Q: How does a nanobody grip a surface that mixes exposed strand backbone, greasy side chains and a charged arginine? That is the problem at this site on Roundabout 1 from Desmophyllum pertusum.

The target, possibly a single domain of the protein: MAVPPQFTETLDRVIKVTYNSVASISCRVFGFPAPTIVWSRGLVSLPQGRTTITNGTLNISNFSPQDSGTYQCKATNKLGYVRALTTLIYAKPGKNQ

The starting nanobody: QVQLVESGGGLVQPGGSLRLSCVDSRSSSSPVYMNWYRQAPGKERELVAALIFDGSTTYADSVKGRFTISRDNAKNTVYLQMRDLKPEDTAVYYCNLQVGWIDSGGPWGQGTQVTVSS

Predicted complex (target, then binder):
Amino acid sequence: MAVPPQFTETLDRVIKVTYNSVASISCRVFGFPAPTIVWSRGLVSLPQGRTTITNGTLNISNFSPQDSGTYQCKATNKLGYVRALTTLIYAKPGKNQ
Amino acid sequence: QVQLVESGGGLVQPGGSLRLSCVDSRSSSSPVYMNWYRQAPGKERELVAALIFDGSTTYADSVKGRFTISRDNAKNTVYLQMRDLKPEDTAVYYCNLQVGWIDSGGPWGQGTQVTVSS
């Protein structure tokens, strides 16, 4: 029996990431057939050579101010899709956030 | 429920301008993520412009400097201003609006045809 994609966990709307750390954002979905998960940042490519996507989790190593922005997780199967936005904000060292 | 109506397409000569409109006829909510896609015959639909709630925009390289995405919150309308149009811009243009931080997909609208004749 086919099931459309549904999020199983809430994606935080805003995530603060410190300089040179790893940003790790998980897109947790259920569906049958298993949904295909795509991460994107509008028309800005994901950080080249510093991005991995594994089991719906986006990892960005050595996070830099230019990586700040709104990212989208979109999960799709033959029954439809769900999508969610999250905004990654560079948190400068020594500043109260 | 979102129901989108695209308009403003037409036939123009190279170098001409058009402004496309996208109206959500069934929702009064402001979108948080607004997109324009286009699809030329025999090609896949491609994203050409995006506008996020904070006002930031991104554009495909092929349209940078020529296309501007914007919105009018009072009219709940999203625009795509196209200038210096080229034959390769010929396509059906579709809008796609994300009203909440999480949504699920509705069908594409019918789109609006833009034809740039050489």

A: Its CDR3 runs along a target strand, pairing backbones with Tyr81, Arg83 and Leu85, while CDR2 and the framework meet the target loop around Leu43. Numbering is sequential along each chain, not an antibody scheme. All structures and outcomes here are computed predictions, untested by experiment.

Q: Is there any binding penalty from Q98E+G105N?

A: Yes, a large predicted penalty. Binder Gln98 starts out hydrogen-bonded to target Gln72 and Arg83, resting against Arg83 and Leu85, while binder Gly105 pairs backbones with target Tyr81. The mutant cannot be placed reliably, and this pair alone does not show which mutation is responsible.

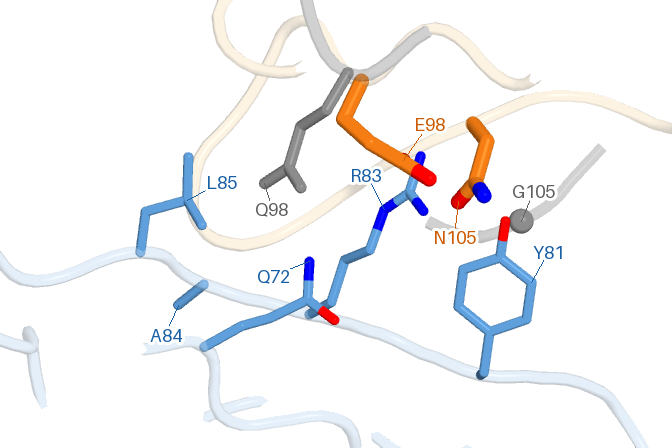
Q98E+G105N overlaid on the earlier pose near target Gln72, Tyr81, Arg83 and Leu85, with old side chains gray, new ones orange and target residues blue. Only one of the repeated predictions is pictured each time, with dashes for its possible hydrogen bonds; the text goes by what most predictions agree on, which may be fewer bonds.

Q: Does D103E leave binding unchanged?

A: No, predicted binding goes down sharply. Binder Asp103 holds target Arg83 through a salt bridge, packing and a backbone hydrogen bond. Glutamate keeps the charge and adds a methylene, yet no dependable binding arrangement emerges. Charge alone seems insufficient in this design.

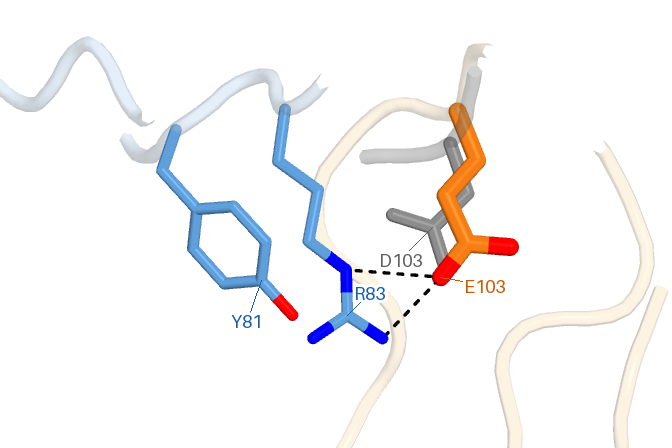
D103E beside target Tyr81 and Arg83.

Q: I'm tempted to drop G105N alone from the panel. Would that mean missing a better binder?

A: Yes, keep it; it is predicted to bind better. Binder Asn105 retains glycine's backbone pairing with target Tyr81, adds a side-chain hydrogen bond to that backbone and settles against target Gly80. Binder Gly106 also gains a backbone hydrogen bond to Tyr81, so this end of CDR3 is plausibly better fastened.

This becomes the best design so far. It also implicates Q98E in the earlier loss, even though an acid near target Arg83 might look attractive.

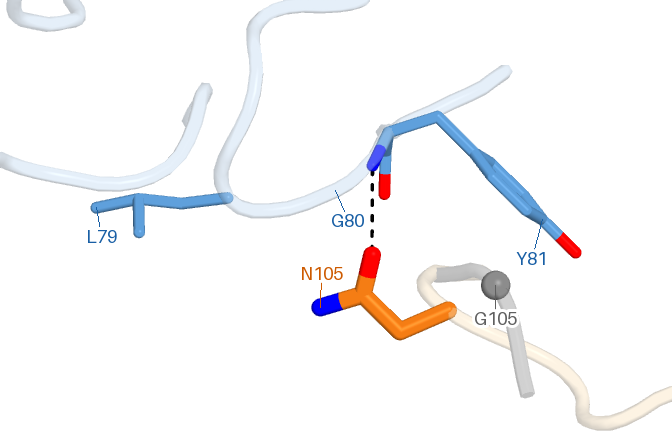
G105N beside target Leu79, Gly80 and Tyr81.

Q: Would adding T58S make the binder better?

A: Probably, yes; predicted binding improves. In CDR2, Thr58 hydrogen-bonds to the backbone of target Leu43 and touches both Leu43 and Val44. Serine keeps the bond and the Leu43 contact but leaves Val44. Shedding the methyl may let the hydroxyl sit more comfortably against this loop. The best design so far is now T58S+G105N.

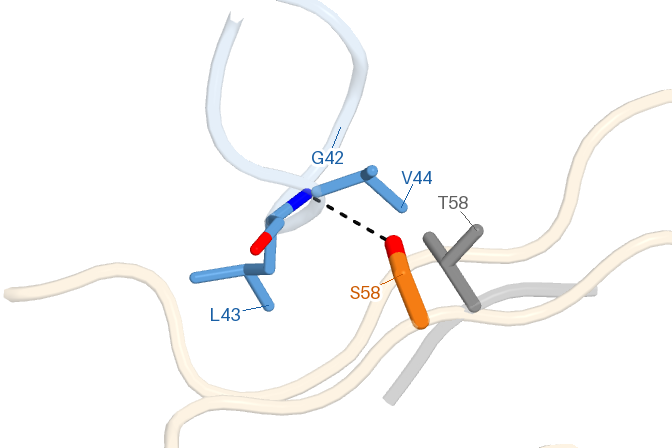
T58S beside target Gly42, Leu43 and Val44.

Q: On that background, is there any penalty from D103E?

A: Yes, a predicted penalty, though milder than before. Binder Glu103 reproduces aspartate's salt bridge, packing and backbone bond with target Arg83, so the contacts do not explain the decline.

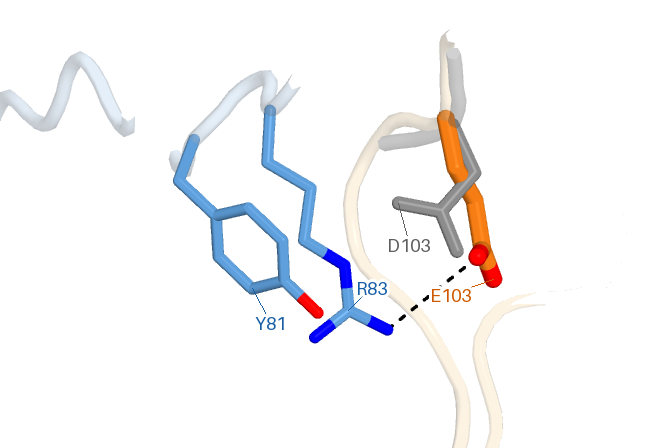
D103E with target Tyr81 and Arg83.

Q: Does F53L+S58Y leave binding unchanged?

A: No, modelled binding falls steeply, with no trustworthy placement. Binder Phe53 only grazes target Thr70 and Thr87, whereas binder Ser58 bonds to the backbone of target Leu43. A tyrosine ring may be unable to put its hydroxyl in the same spot, but the leucine could also contribute.

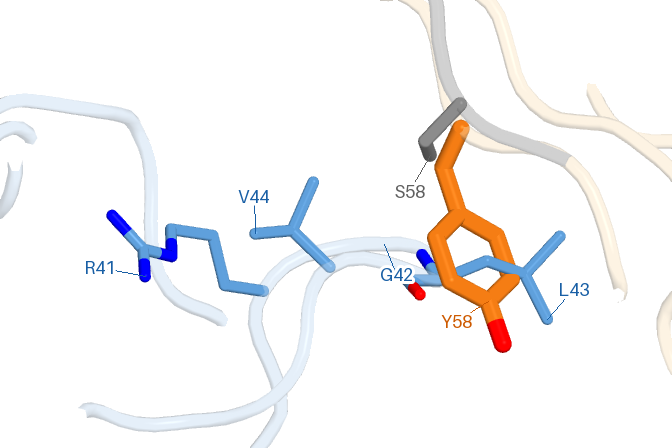
S58Y overlaid on the earlier pose, near target Arg41 through Val44.

Q: Would I miss a better binder by dropping S104R?

A: No, it is expected to bind about the same. Binder Arg104 lies against target Val82 as serine does, while binder Leu97 loses its backbone bond to target Arg83. A long, charged side chain apparently fits but finds no new partner. Serine stays.

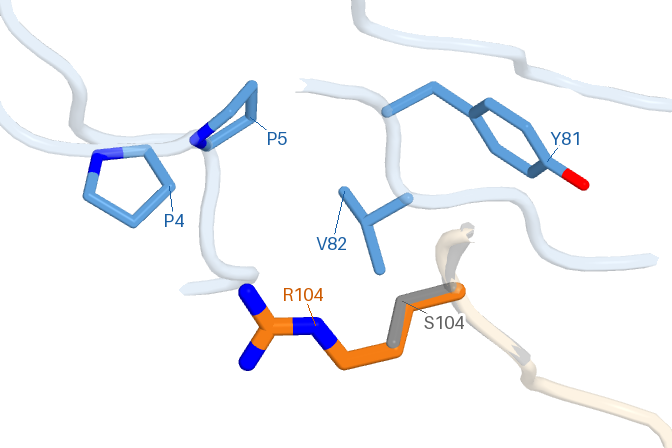
S104R among target Pro4, Pro5, Tyr81 and Val82.

Q: Would S58I+L97Y make the binder better?

A: Probably not; the prediction looks far worse and gives no settled arrangement. Isoleucine removes the hydroxyl that binder Ser58 offers the backbone of target Leu43. Binder Leu97 bonds to target Arg83 through its main chain, which a bulky tyrosine might displace. Either mutation could be responsible.

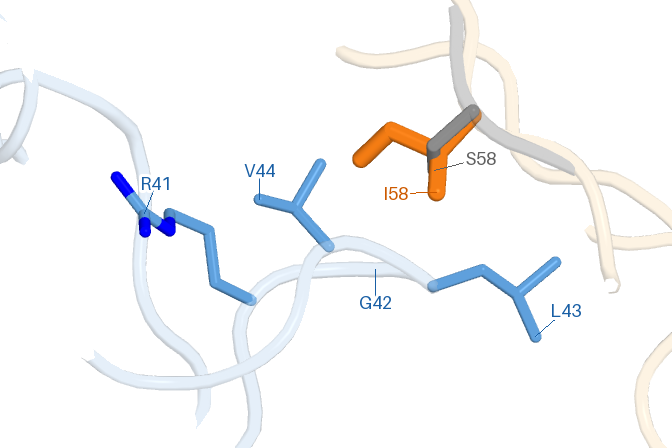
S58I superimposed on the earlier pose, near target Arg41 through Val44.

Q: Any binding penalty from I52S?

A: Yes, a large one is predicted. Ile52 in CDR2 rests on target Thr70, which the shorter serine scarcely reaches. Binder Tyr33 also loses a contact with target Gln72. Isoleucine's nonpolar bulk probably fills space against the threonine that a small polar group leaves open.

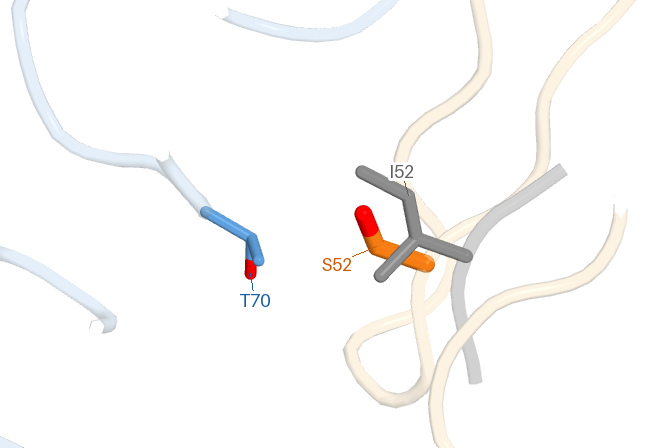
I52S beside target Thr70.

Q: Does S104L leave binding unchanged?

A: No, computed binding goes down a long way. Binder Leu104 keeps serine's contact with target Val82, although binder Tyr33 again parts from target Gln72. Size alone is an unlikely cause, since arginine is tolerated. Leucine's branched, nonpolar shape may suit the position poorly, but the contacts do not settle it.

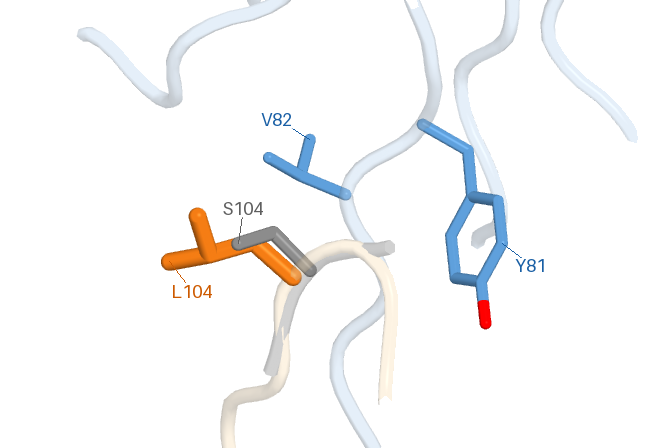
S104L beside target Tyr81 and Val82.

Q: I'm tempted to skip S58N+D103M. Would I be passing over a better binder?

A: No, drop it; predicted binding declines severely, and the complex becomes uncertain. Methionine cannot replace binder Asp103's salt bridge to target Arg83, and asparagine alters the reach of binder Ser58 toward the backbone of target Leu43. Both polar anchors change together, so their costs cannot be separated.

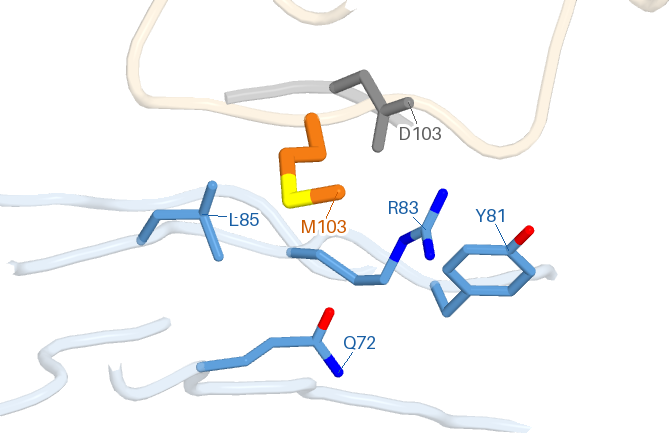
D103M among target Gln72, Tyr81, Arg83 and Leu85.

Q: Would Y59W+S104Y improve the binder?

A: Probably not; it looks far worse in the prediction. Binder Tyr59 only brushes target Leu43, and binder Ser104 sits against target Val82. Both become larger, and with no reliable structure for the mutant, it is unclear which ring causes trouble.

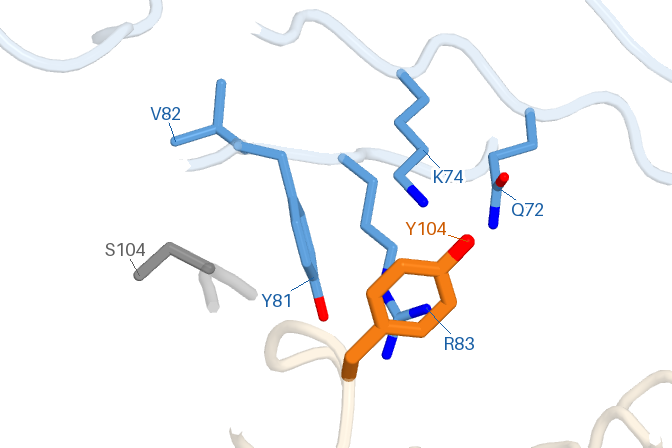
S104Y overlaid on the earlier pose, near target Tyr81, Val82 and Arg83.

Q: Any binding penalty from Q98M+G106M?

A: None; it's a predicted bonus. Binder Met98 gives up glutamine's hydrogen bonds to target Gln72 and Arg83 but still nestles against Arg83 and Leu85. A flexible, nonpolar chain may suit that leucine and the arginine's hydrocarbon stem. Binder Met106 keeps glycine's backbone bond to target Tyr81 and might restrain CDR3. Neither mutation can be credited alone.

Binder Tyr33 loses target Gln72 here too, so that loss need not be damaging. The best design so far now carries T58S+Q98M+G105N+G106M.

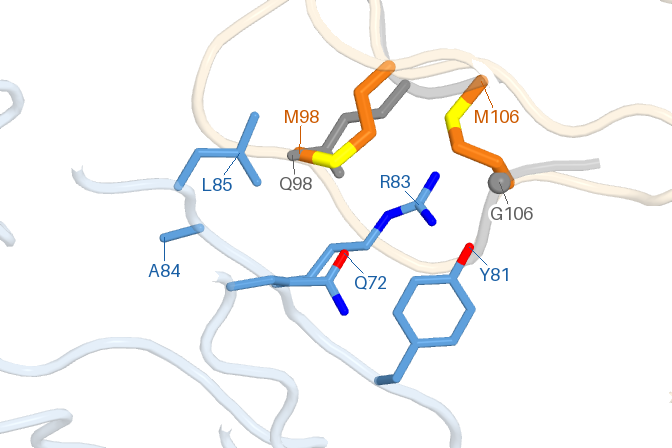
Q98M+G106M among target Gln72, Tyr81, Arg83 and Leu85.

Q: Does I102Q leave binding unchanged?

A: Yes, essentially unchanged in the prediction. Binder Gln102 covers target Phe7 and Ala84 as isoleucine does, suggesting that this contact does not require a strictly nonpolar residue. Isoleucine stays.

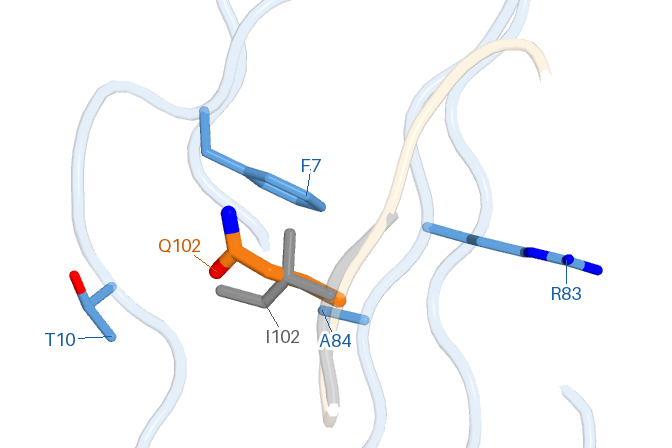
I102Q among target Phe7, Thr10, Arg83 and Ala84.

Q: With both methionines present, would dropping D103E mean missing a better binder?

A: No, here it is predicted to bind about the same. Binder Glu103 keeps aspartate's interactions with target Arg83 and adds packing and a hydrogen bond with target Tyr81. Meanwhile, binder Leu97 loses its bond to Arg83, and binder Ile102 leaves target Ala84. The gains and losses may cancel. Aspartate stays, and the cost of replacing it evidently depends on the surrounding sequence.

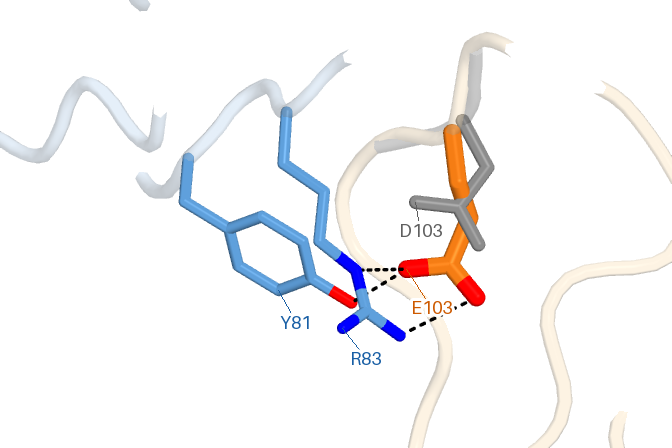
D103E near target Tyr81 and Arg83.

Q: Would F53Y+N96Q make the binder better?

A: Probably not; modelled binding looks unchanged. Binder Tyr53 hydrogen-bonds to target Thr87, which phenylalanine only skims. Binder Gln96 preserves asparagine's bond to target Arg83, but neighboring Leu97 loses its own. Neither mutation is carried forward.

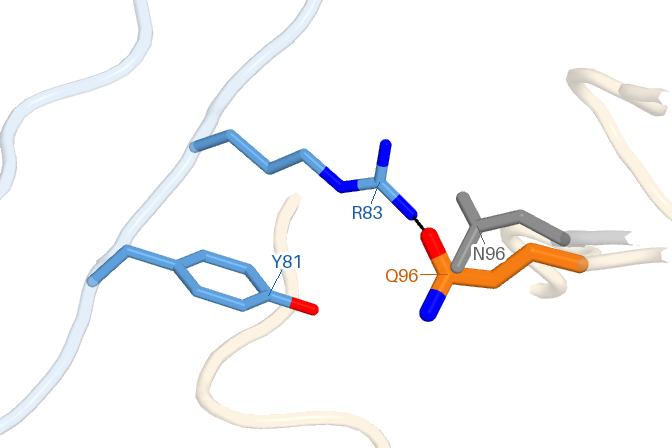
N96Q beside target Tyr81 and Arg83.

Q: Does S28I carry any binding penalty?

A: None is predicted, and no bonus either. This CDR1 position makes no lasting contact with the target as serine or isoleucine, so the added hydrocarbon presumably has nothing to grip. Serine stays.

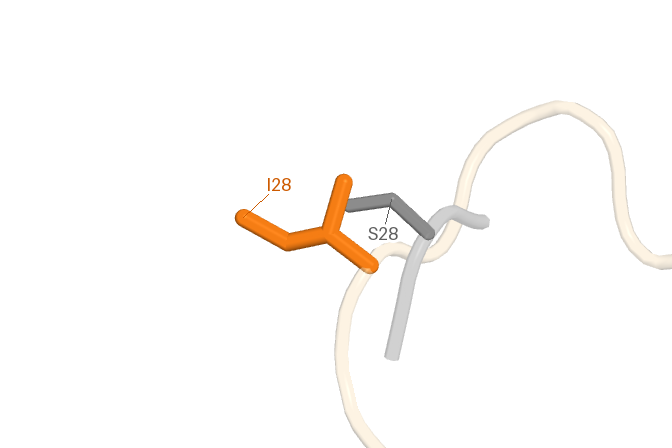
S28I, with no target residue close enough to draw.

Q: Does F53Y by itself leave binding unchanged?

A: Yes, computed binding is about the same. Binder Tyr53 again turns a glancing approach to target Thr70 and Thr87 into a hydrogen bond with Thr87. That bond may merely repay the cost of taking both hydroxyls away from water. Phenylalanine stays.

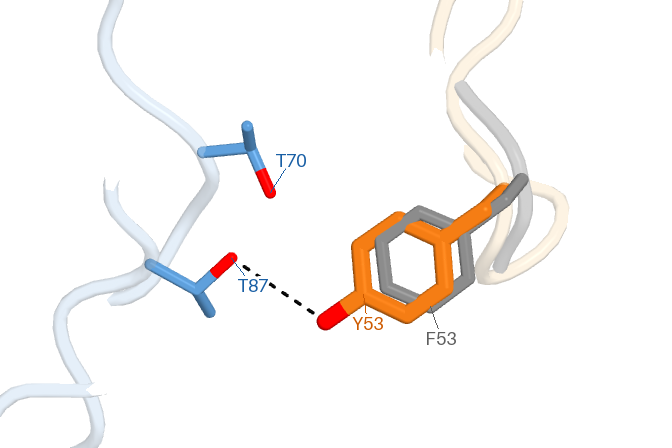
F53Y beside target Thr70 and Thr87.

Q: I'm tempted to leave out D103W. Would I lose a better binder?

A: No, drop it; predicted binding declines greatly. Binder Trp103 keeps the backbone bond to target Arg83 but loses aspartate's salt bridge and packing, and binder Leu97's bond to Arg83 also disappears. Backbone pairing apparently cannot make up for the missing acid.

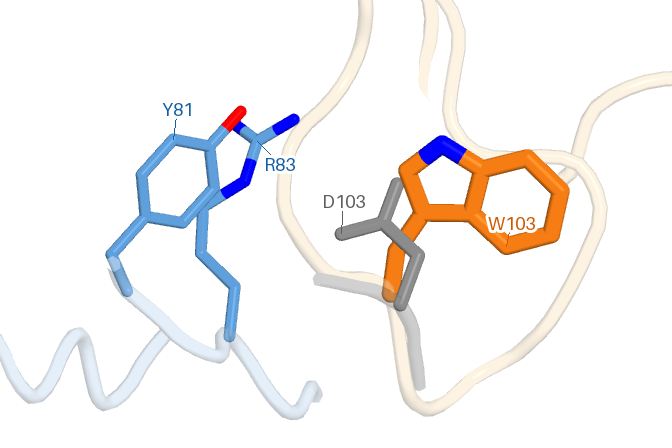
D103W beside target Tyr81 and Arg83.

Q: Which design comes out best overall?

A: T58S+Q98M+G105N+G106M, which is predicted to bind far better than the starting nanobody and has a confidently modelled interface.

Its sequence: QVQLVESGGGLVQPGGSLRLSCVDSRSSSSPVYMNWYRQAPGKERELVAALIFDGSTSYADSVKGRFTISRDNAKNTVYLQMRDLKPEDTAVYYCNLMVGWIDSNMPWGQGTQVTVSS

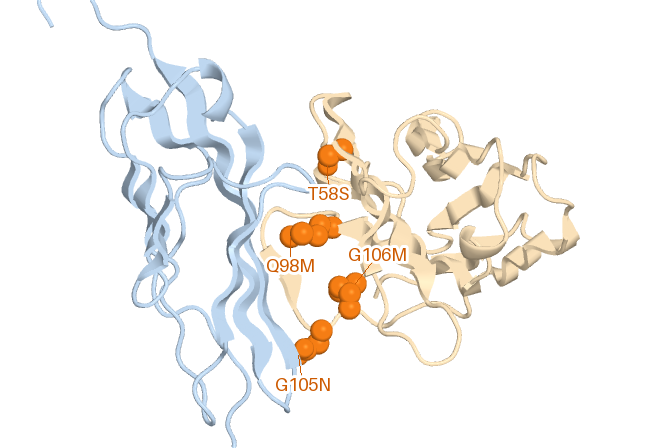
The whole final complex, with the target pale blue, the binder pale orange and the side chains changed by T58S+Q98M+G105N+G106M as orange spheres.

Q: What does this target want from a binder?

A: The predictions favor a CDR3 that pairs with the target strand, joining binder Trp101, Asp103 and Asn105 to the backbones of target Leu85, Arg83 and Tyr81. Binder position 103 favors an acid facing that arginine, most dependably aspartate, supported by hydrogen bonds from binder Asn96 and the Leu97 backbone. Asparagine at 105 adds its own hold on the strand, and methionines at 98 and 106 help as a pair.

Around that core, binder Val32 and Tyr33 cover target Leu85, and binder Leu47 meets target Leu43. CDR2 fares best with nonpolar bulk at 52 against target Thr70 and a small hydroxyl side chain at 58 against the Leu43 backbone. Binder positions 28, 53, 96 and 102 accept some changes without predicted gain.

In the binder, the predictions argue against glutamate at 98, tryptophan at 103, serine at 52 and leucine at 104. Larger residues at 58 also look risky, though they appear only alongside other mutations. An extra hydrogen bond is no guarantee of improvement, and even a conservative swap needs judging in the design that will carry it.